Scientist: The target is the phage portal protein from Lysinibacillus fusiformis: MEDILTEIQKLVLGVLNAQKLTTIAYGTVISVSPLQVQVDQKLTLKEEQLMLSRAVMDYEVEMSVNSGAKQIYKIHNGLIQGDKVTLIRNHGGRQYLIIDKEVV

The starting nanobody, numbered sequentially along its chain, is: QVQLVESGGGLVQAGGSLRLSCAASGSTGSIRLMGWYRQAPGKQRELVATIWRKGSLDYADSVKGRFTISRDNAKNTVYLQMNSLKPEDTAVYYCRHIIEYGGILGFYWGQGTQVTVSS

The two are predicted to dock like this:
Amino acid sequence: MEDILTEIQKLVLGVLNAQKLTTIAYGTVISVSPLQVQVDQKLTLKEEQLMLSRAVMDYEVEMSVNSGAKQIYKIHNGLIQGDKVTLIRNHGGRQYLIIDKEVV
Amino acid sequence: QVQLVESGGGLVQAGGSLRLSCAASGSTGSIRLMGWYRQAPGKQRELVATIWRKGSLDYADSVKGRFTISRDNAKNTVYLQMNSLKPEDTAVYYCRHIIEYGGILGFYWGQGTQVTVSS
């Protein structure tokens, strides 16, 4: 029998990996309508698996220009294709939160 | 949690009209964006129309002038009026909302409703 400490370590690592503990991940936005983020060659996250912070979301403002009527404008602060993002994987690995993006 | 239920799909002849509805139920939080997607057989799901909380509208080029998105905020319901329907509009239509809870925004999808446009 190989070293019993090595076999115990393998078992413990297997159990920990199966739980998919919370961790930080990095990815690239490959689509925005609908949103998709590629984390590695075999993992592309779709909207069912994603949550967003406000830091990576477009927003609307209501304002007037030159004494004109108030109008709604959309500020494009959200994600675009190619954006590099930082994510947090939740425990169990079912959901990823995009917490921020690199500013170019 | 939030459930989205689509209705109003069906079979219609080219040139006809349909009105889709999507009602949101459960704890709805702050709805930031309501919208419609569609998926034709063998194709990727694509955006059709969205309406933002403050009223901004987006439409796919293929449906501009024919489709109109609207909402009833009191009922947490979004509508898609589809006029001048073409066979190319045949697809499963899904509603999709972006809803905020505590500064975190999540995506919520309905189960879909079939729209079939015959020539």

All structures and binding outcomes here are predictions from modeled complexes, not measurements.

Is the candidate with tryptophan in place of the binder's Ile104 and arginine in place of Phe107 a predicted downgrade?

Colleague: Yes, a large one. These CDR3 residues originally pack against the target, Ile104 on Met51 and Leu97, Phe107 on Leu35, Glu47, Leu50 and Leu52. The candidate has no reliable docking position. Charge among those leucines may be costly, though tryptophan's bulk could also matter.

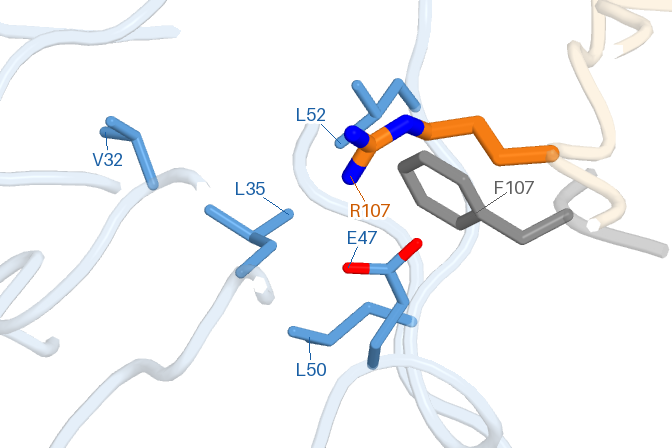
Arginine in place of Phe107 near target Leu35, Glu47, Leu50 and Leu52, with old side chains gray, new ones orange and target residues blue. The close-ups each come from a single predicted structure, whose polar contacts are dashed; the discussion ignores those that don't recur across predictions.

Scientist: Up, down or flat: what is predicted for histidine in place of Gly55 and isoleucine in place of Phe107?

Colleague: Sharply down. The backbone of Gly55, in CDR2, hydrogen-bonds to target Glu60, but no convincing complex emerges for this candidate. Isoleucine keeps position 107 hydrophobic, so its branched shape or the loss of glycine's flexibility may be responsible.

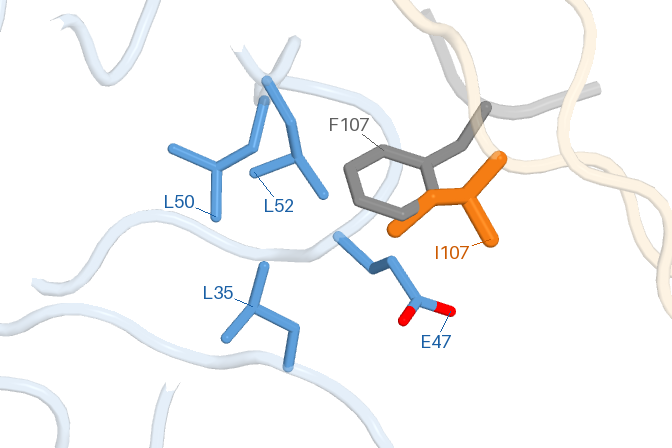
Isoleucine in place of Phe107, with target Leu35, Glu47, Leu50 and Leu52.

Scientist: Would proline in place of Ser56 and serine in place of the binder's Asp58 leave predicted binding unaffected?

Colleague: No, it drops steeply, with no dependable pose. In CDR2, Ser56 hydrogen-bonds to target Glu60 through backbone and side chain, while Asp58 forms a salt bridge with target Lys74. Proline cannot donate those bonds, and serine lacks the charge.

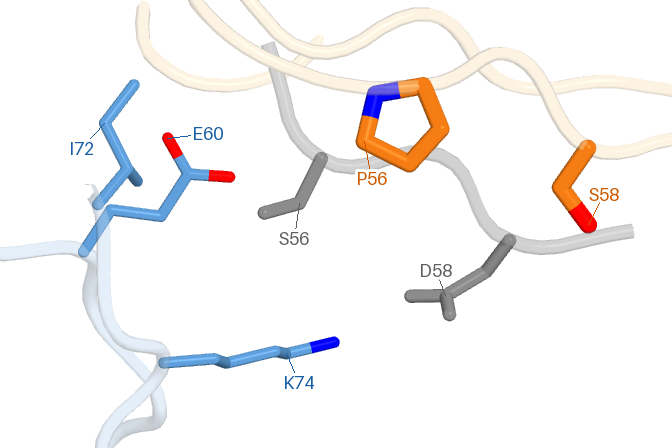
Proline in place of Ser56 and serine in place of binder Asp58, with target Glu60, Ile72 and Lys74.

Scientist: With leucine in place of Ile104, phenylalanine in place of Leu105 and leucine in place of Phe107, is the binder predicted to be less sticky?

Colleague: No, stickier, and this becomes the running best. Phe105 keeps the backbone hydrogen bond to target Leu52 and the packing along Leu52, Ser53, Arg54 and Met57. Leu104 gives up target Met51, and Leu107 gives up Leu50. Binder Arg32 also no longer sits close to the like-charged target Arg54. Better hydrophobic fit or less repulsion could explain the gain, but no single mutation can be credited.

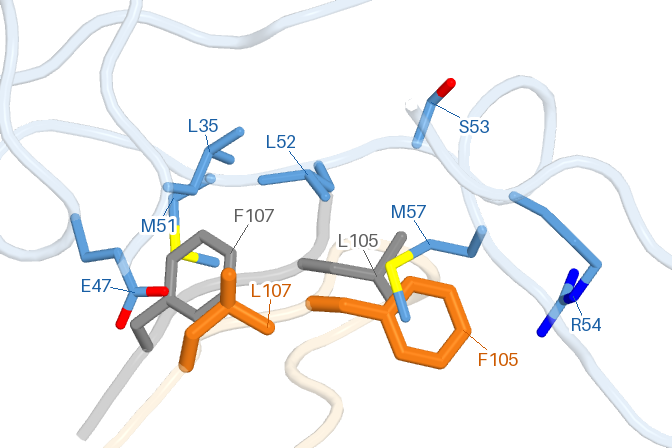
Phenylalanine in place of Leu105 and leucine in place of Phe107, with target Leu35, Glu47, Leu52 and Met57.

Scientist: Should threonine in place of Phe105 and arginine in place of Leu107 count as a predicted downgrade from the running best?

Colleague: Yes, a severe one, leaving the pose uncertain. Threonine offers much less surface to target Leu52 and Met57, and arginine again brings charge to a position beside target Leu35. Both plausibly weaken the hydrophobic contact.

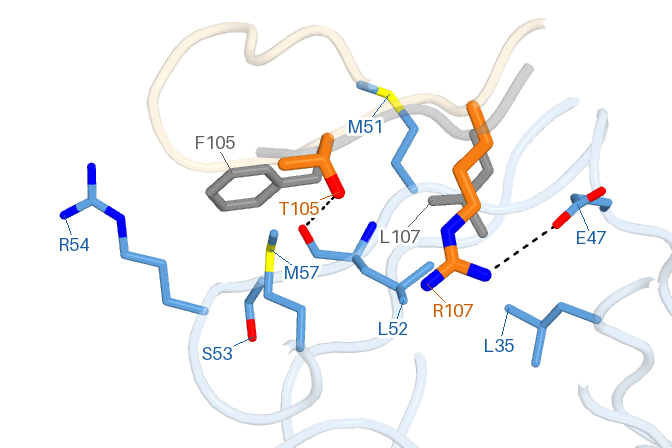
Threonine in place of Phe105 and arginine in place of Leu107, with target Leu35, Leu52 and Met57.

Scientist: Does predicted binding go up, down or stay flat with lysine in place of both Trp52 and Gly55?

Colleague: Down. Trp52 lies against target Asp58, Glu60 and Lys74, and Gly55 bonds to Glu60. Neither lysine makes a lasting contact, and the binder also loses its Ser56 hydrogen bond and Asp58 salt bridge. Positive charge apparently cannot replace CDR2's fit, even beside acidic residues.

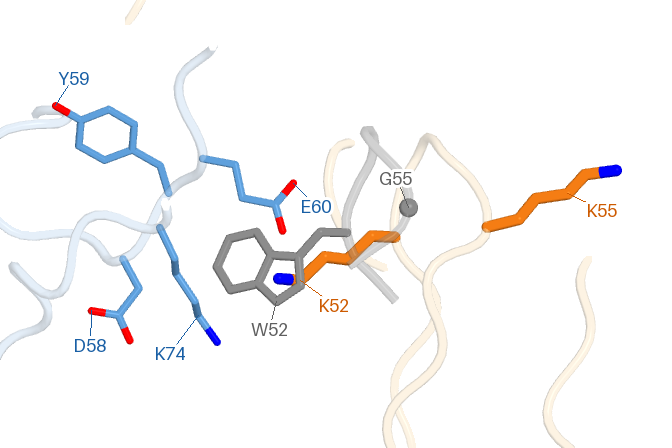
Lysine in place of Trp52 and Gly55, with target Asp58, Tyr59, Glu60 and Lys74.

Scientist: Is binding expected to be unaffected by tyrosine in place of both Glu100 and Phe105?

Colleague: No, it is predicted to drop. Tyr105 preserves phenylalanine's contacts, but Tyr100 finds no stable partner, whereas Glu100, in CDR3, forms a salt bridge with target Arg54. Losing that pairing is a likely cost, though the hydroxyl at 105 may contribute.

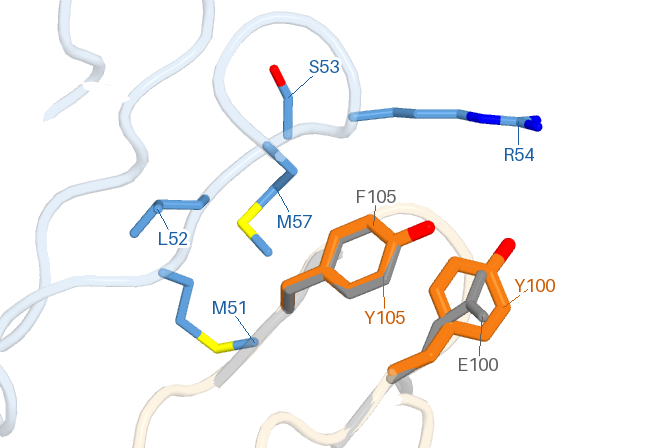
Tyrosine in place of Phe105 and Glu100, with target Leu52, Arg54 and Met57.

Scientist: Do threonine in place of Lys54 and tryptophan in place of Phe105 make the modeled binder less sticky?

Colleague: Yes, less sticky. In CDR2, Thr54 still bonds to target Glu60 and touches Ile72, but lacks lysine's charge. Trp105 retains the backbone bond while its packing shifts from target Leu52 and Ser53 toward Tyr59, suggesting the larger ring fits differently.

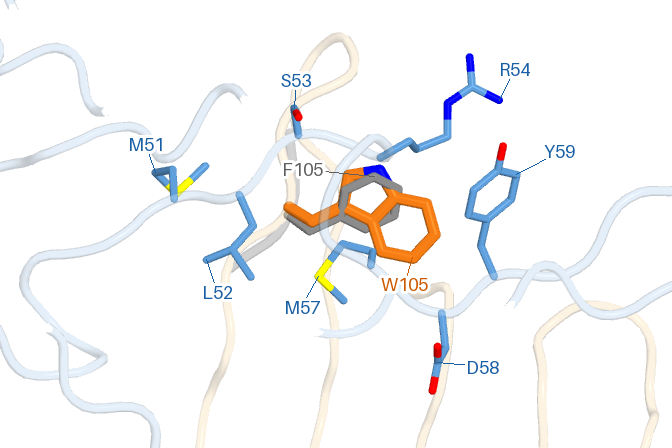
Tryptophan in place of Phe105, with target Leu52, Ser53, Arg54, Met57 and Tyr59.

Scientist: Are alanine in place of Gly103 and glutamate in place of Leu104 a predicted downgrade?

Colleague: Yes, a large one. Ala103, like glycine, only grazes the target around Leu52 and Arg54. Glu104 keeps target Leu97 and adds Met51, but holding a charge against hydrophobic side chains is probably costly. Binder Arg32 also returns close to target Arg54.

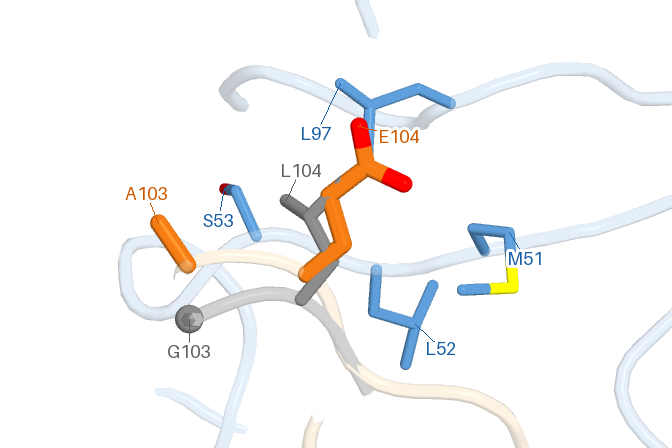
Glutamate in place of Leu104 and alanine in place of Gly103, with target Met51, Leu52, Ser53 and Leu97.

Scientist: Up, down or flat for arginine in place of the binder's Asp58 and aspartate in place of Glu100?

Colleague: Down, in the prediction. Both residues lose their salt bridges. Arginine carries the same charge as target Lys74 and makes no steady contact, while the shorter aspartate hardly reaches target Arg54. Charge and reach may both matter.

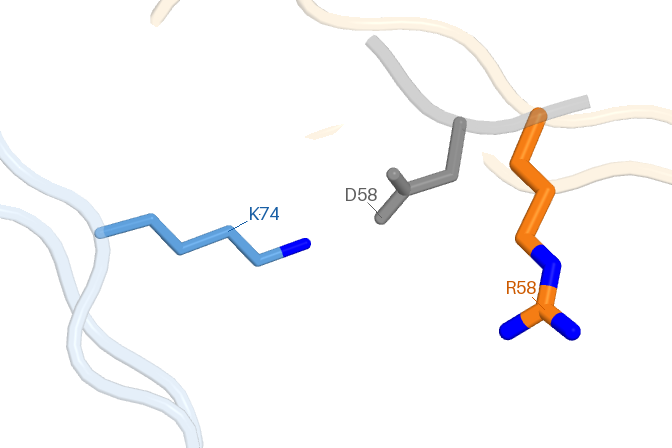
Arginine in place of binder Asp58, with target Lys74.

Scientist: Would histidine in place of Gly55 and tyrosine in place of Phe105 leave modeled binding unchanged?

Colleague: No, it falls. His55 only brushes target Glu60, losing glycine's backbone bond. Tyr105 gains a hydrogen bond to target Arg54 but stops packing on Ser53. That new bond is not enough to offset the pair's costs.

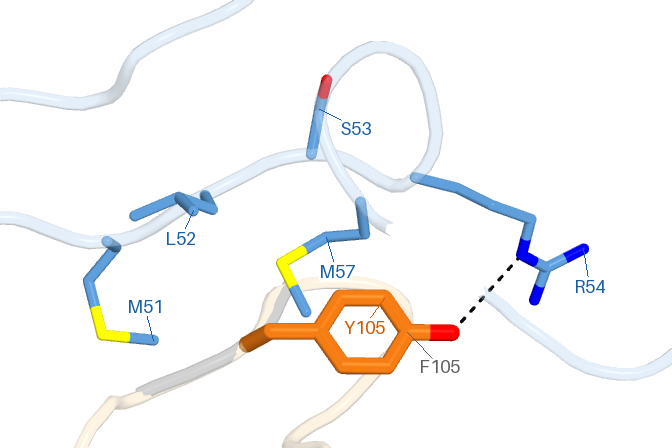
Tyrosine in place of Phe105, with target Leu52, Ser53, Arg54 and Met57.

Scientist: With tyrosine in place of Arg32 and arginine in place of Leu33, is the binder expected to lose stickiness?

Colleague: No, it is predicted to be stickier, and becomes the running best. Neither old CDR1 residue holds a steady contact. Tyr32 now rests on target Met57 and Tyr59 and hydrogen-bonds to the Glu60 backbone, a good use of a ring with a hydroxyl. Arg33 merely skims target Met57 and Asp58.

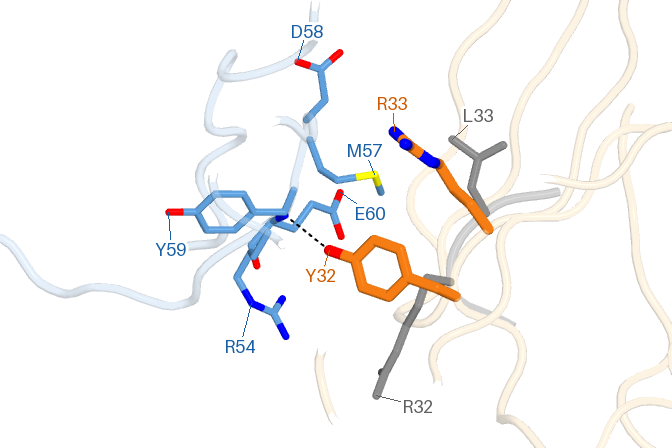
Tyrosine in place of Arg32 and arginine in place of Leu33, with target Met57, Asp58, Tyr59 and Glu60.

Scientist: Is the candidate with tryptophan in place of Glu100 and tyrosine in place of Phe105 a predicted downgrade?

Colleague: Yes, a downgrade. Trp100 replaces the salt bridge to target Arg54 with no lasting contact. Tyr105 keeps its backbone bond but loses packing on target Leu52 and Ser53, and Tyr32 slips off target Tyr59. An aromatic at 100 again seems a poor substitute for charge.

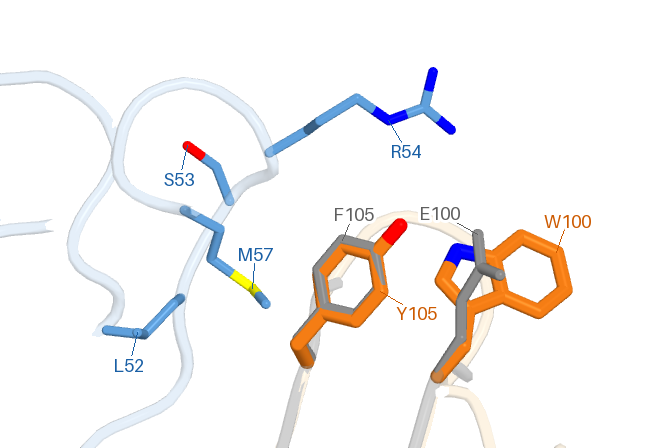
Tyrosine in place of Phe105 and tryptophan in place of Glu100, with target Leu52, Ser53, Arg54 and Met57.

Scientist: Up, down or flat: serine in place of Thr28, leucine in place of Arg33 and isoleucine in place of Leu57?

Colleague: Predicted flat, so the running best stands. Position 28, in CDR1, makes no steady contact either way. Only faint touches disappear, those of Arg33 and that of CDR2's Leu57 on target Lys74. Since restoring Leu33 costs little here, Tyr32 probably supplied the earlier gain.

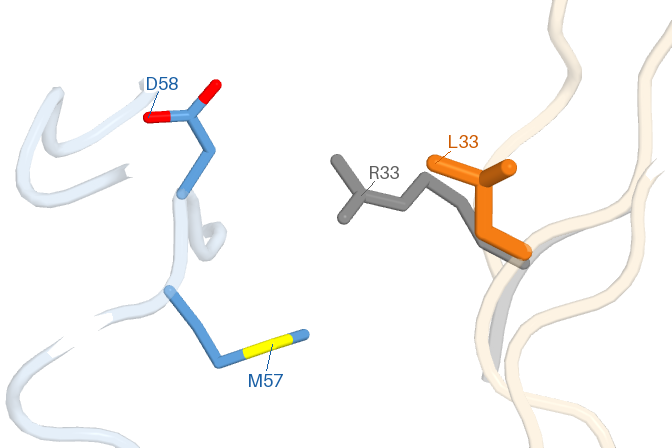
Leucine in place of Arg33, with target Met57 and Asp58.

Scientist: Is predicted binding unaffected by arginine in place of Tyr32 and valine in place of Leu104?

Colleague: No, it drops. Arg32 loses tyrosine's packing and hydrogen bond. Val104 stays on target Leu97, trading Ser53 for Met51. This fits an important role for Tyr32, although valine may share the blame.

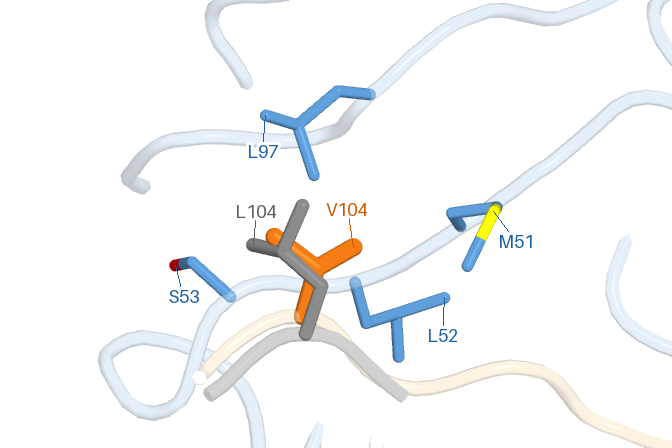
Valine in place of Leu104, with target Met51, Leu52, Ser53 and Leu97.

Scientist: Do arginine in place of Lys54 and tryptophan in place of Ile98 make the binder less sticky in the model?

Colleague: No, stickier, and both join the running best. Lys54 by now only grazes target Glu60, Glu62 and Ile72, whereas arginine settles against Ile72. In CDR3, Trp98 touches target Met57 more lightly than isoleucine does, and Phe105 loses target Ser53. The contacts do not clearly explain the gain.

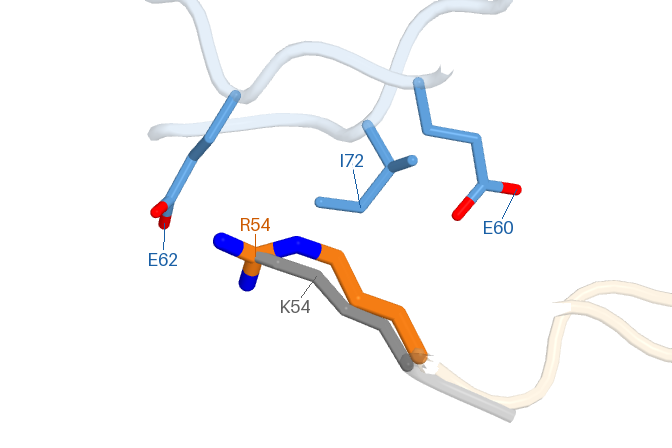
Arginine in place of Lys54, with target Glu60, Glu62 and Ile72.

Scientist: Would lysine in place of Arg33 and asparagine in place of Leu57 be a predicted downgrade?

Colleague: Yes, a downgrade. Lys33 brushes target Asp58 just as arginine does, Asn57 loses a faint touch on target Lys74, and Phe105 gains packing on target Leu52. These small shifts leave the decline unexplained.

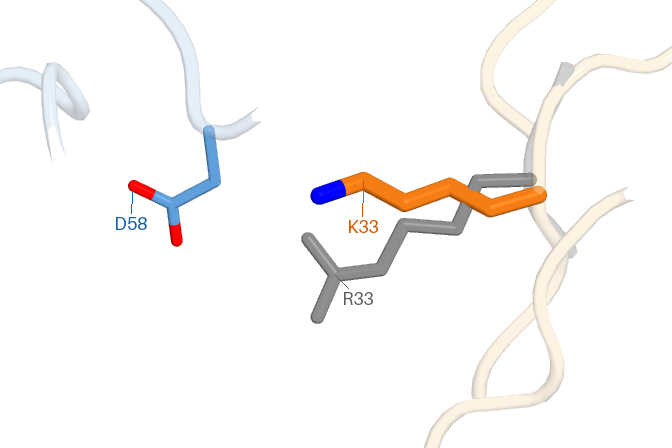
Lysine in place of Arg33, with target Asp58.

Scientist: Is the prediction up, down or flat for methionine in place of Arg96 and proline in place of Gly103?

Colleague: Far down. Methionine removes the salt bridge from Arg96, in CDR3, to target Glu47. Pro103 remains at the interface's edge but may constrain the loop. Trp98 gains packing, yet Leu107 loses target Leu52 and framework Trp109 loses target Pro34. Either mutation could be responsible.

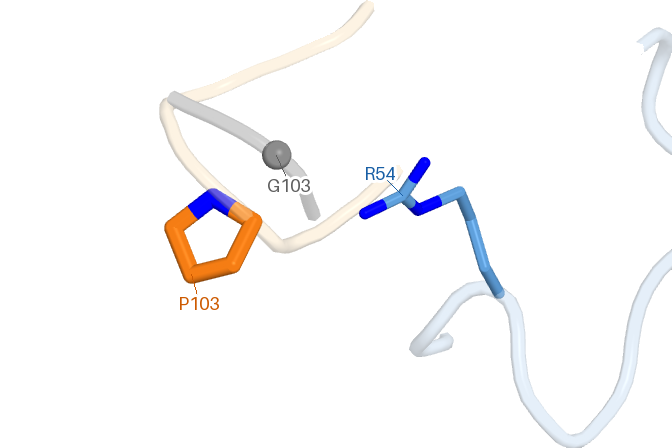
Proline in place of Gly103, with target Arg54.

Scientist: Which design is best overall?

Colleague: The one carrying Tyr32, Arg33, Arg54, Trp98, Leu104, Phe105 and Leu107. It is predicted to bind far better than the start, with moderate confidence in its interface.

Its sequence is: QVQLVESGGGLVQAGGSLRLSCAASGSTGSIYRMGWYRQAPGKQRELVATIWRRGSLDYADSVKGRFTISRDNAKNTVYLQMNSLKPEDTAVYYCRHWIEYGGLFGLYWGQGTQVTVSS

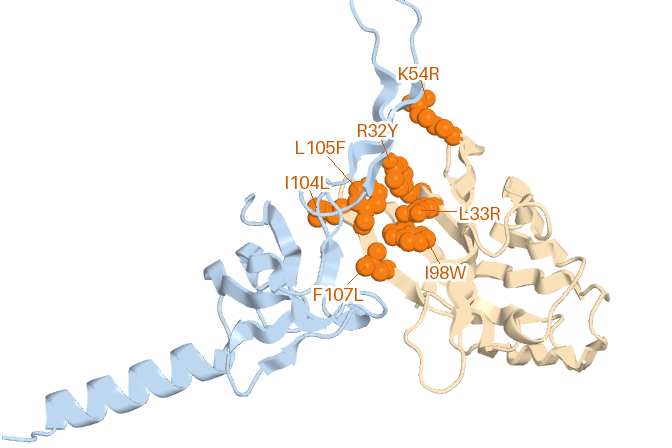
The final complex, with the target pale blue, the binder pale orange and side chains that differ from the start as orange spheres.

Scientist: What does this target want from a binder?

Colleague: The predictions favor hydrophobic CDR3 side chains: Leu104 against target Leu97, Leu107 against Leu52, and Phe105 against Arg54 and Met57, with its backbone bonded to Leu52. They also favor three salt bridges, from binder Asp58, Arg96 and Glu100 to target Lys74, Glu47 and Arg54, respectively.

Around target Tyr59 and Glu60, the preferred binder residues are the aromatics Tyr32 and Trp52, a small Gly55 and a hydrogen-bonding Ser56. Binder Arg54, against target Ile72, is favored together with Trp98.

The predictions argue against charge at binder positions 104 and 107, replacing Phe105 with threonine or a larger ring, breaking the salt bridges, and putting proline at 56 or 103. Because every candidate combines mutations, each individual preference remains an inference.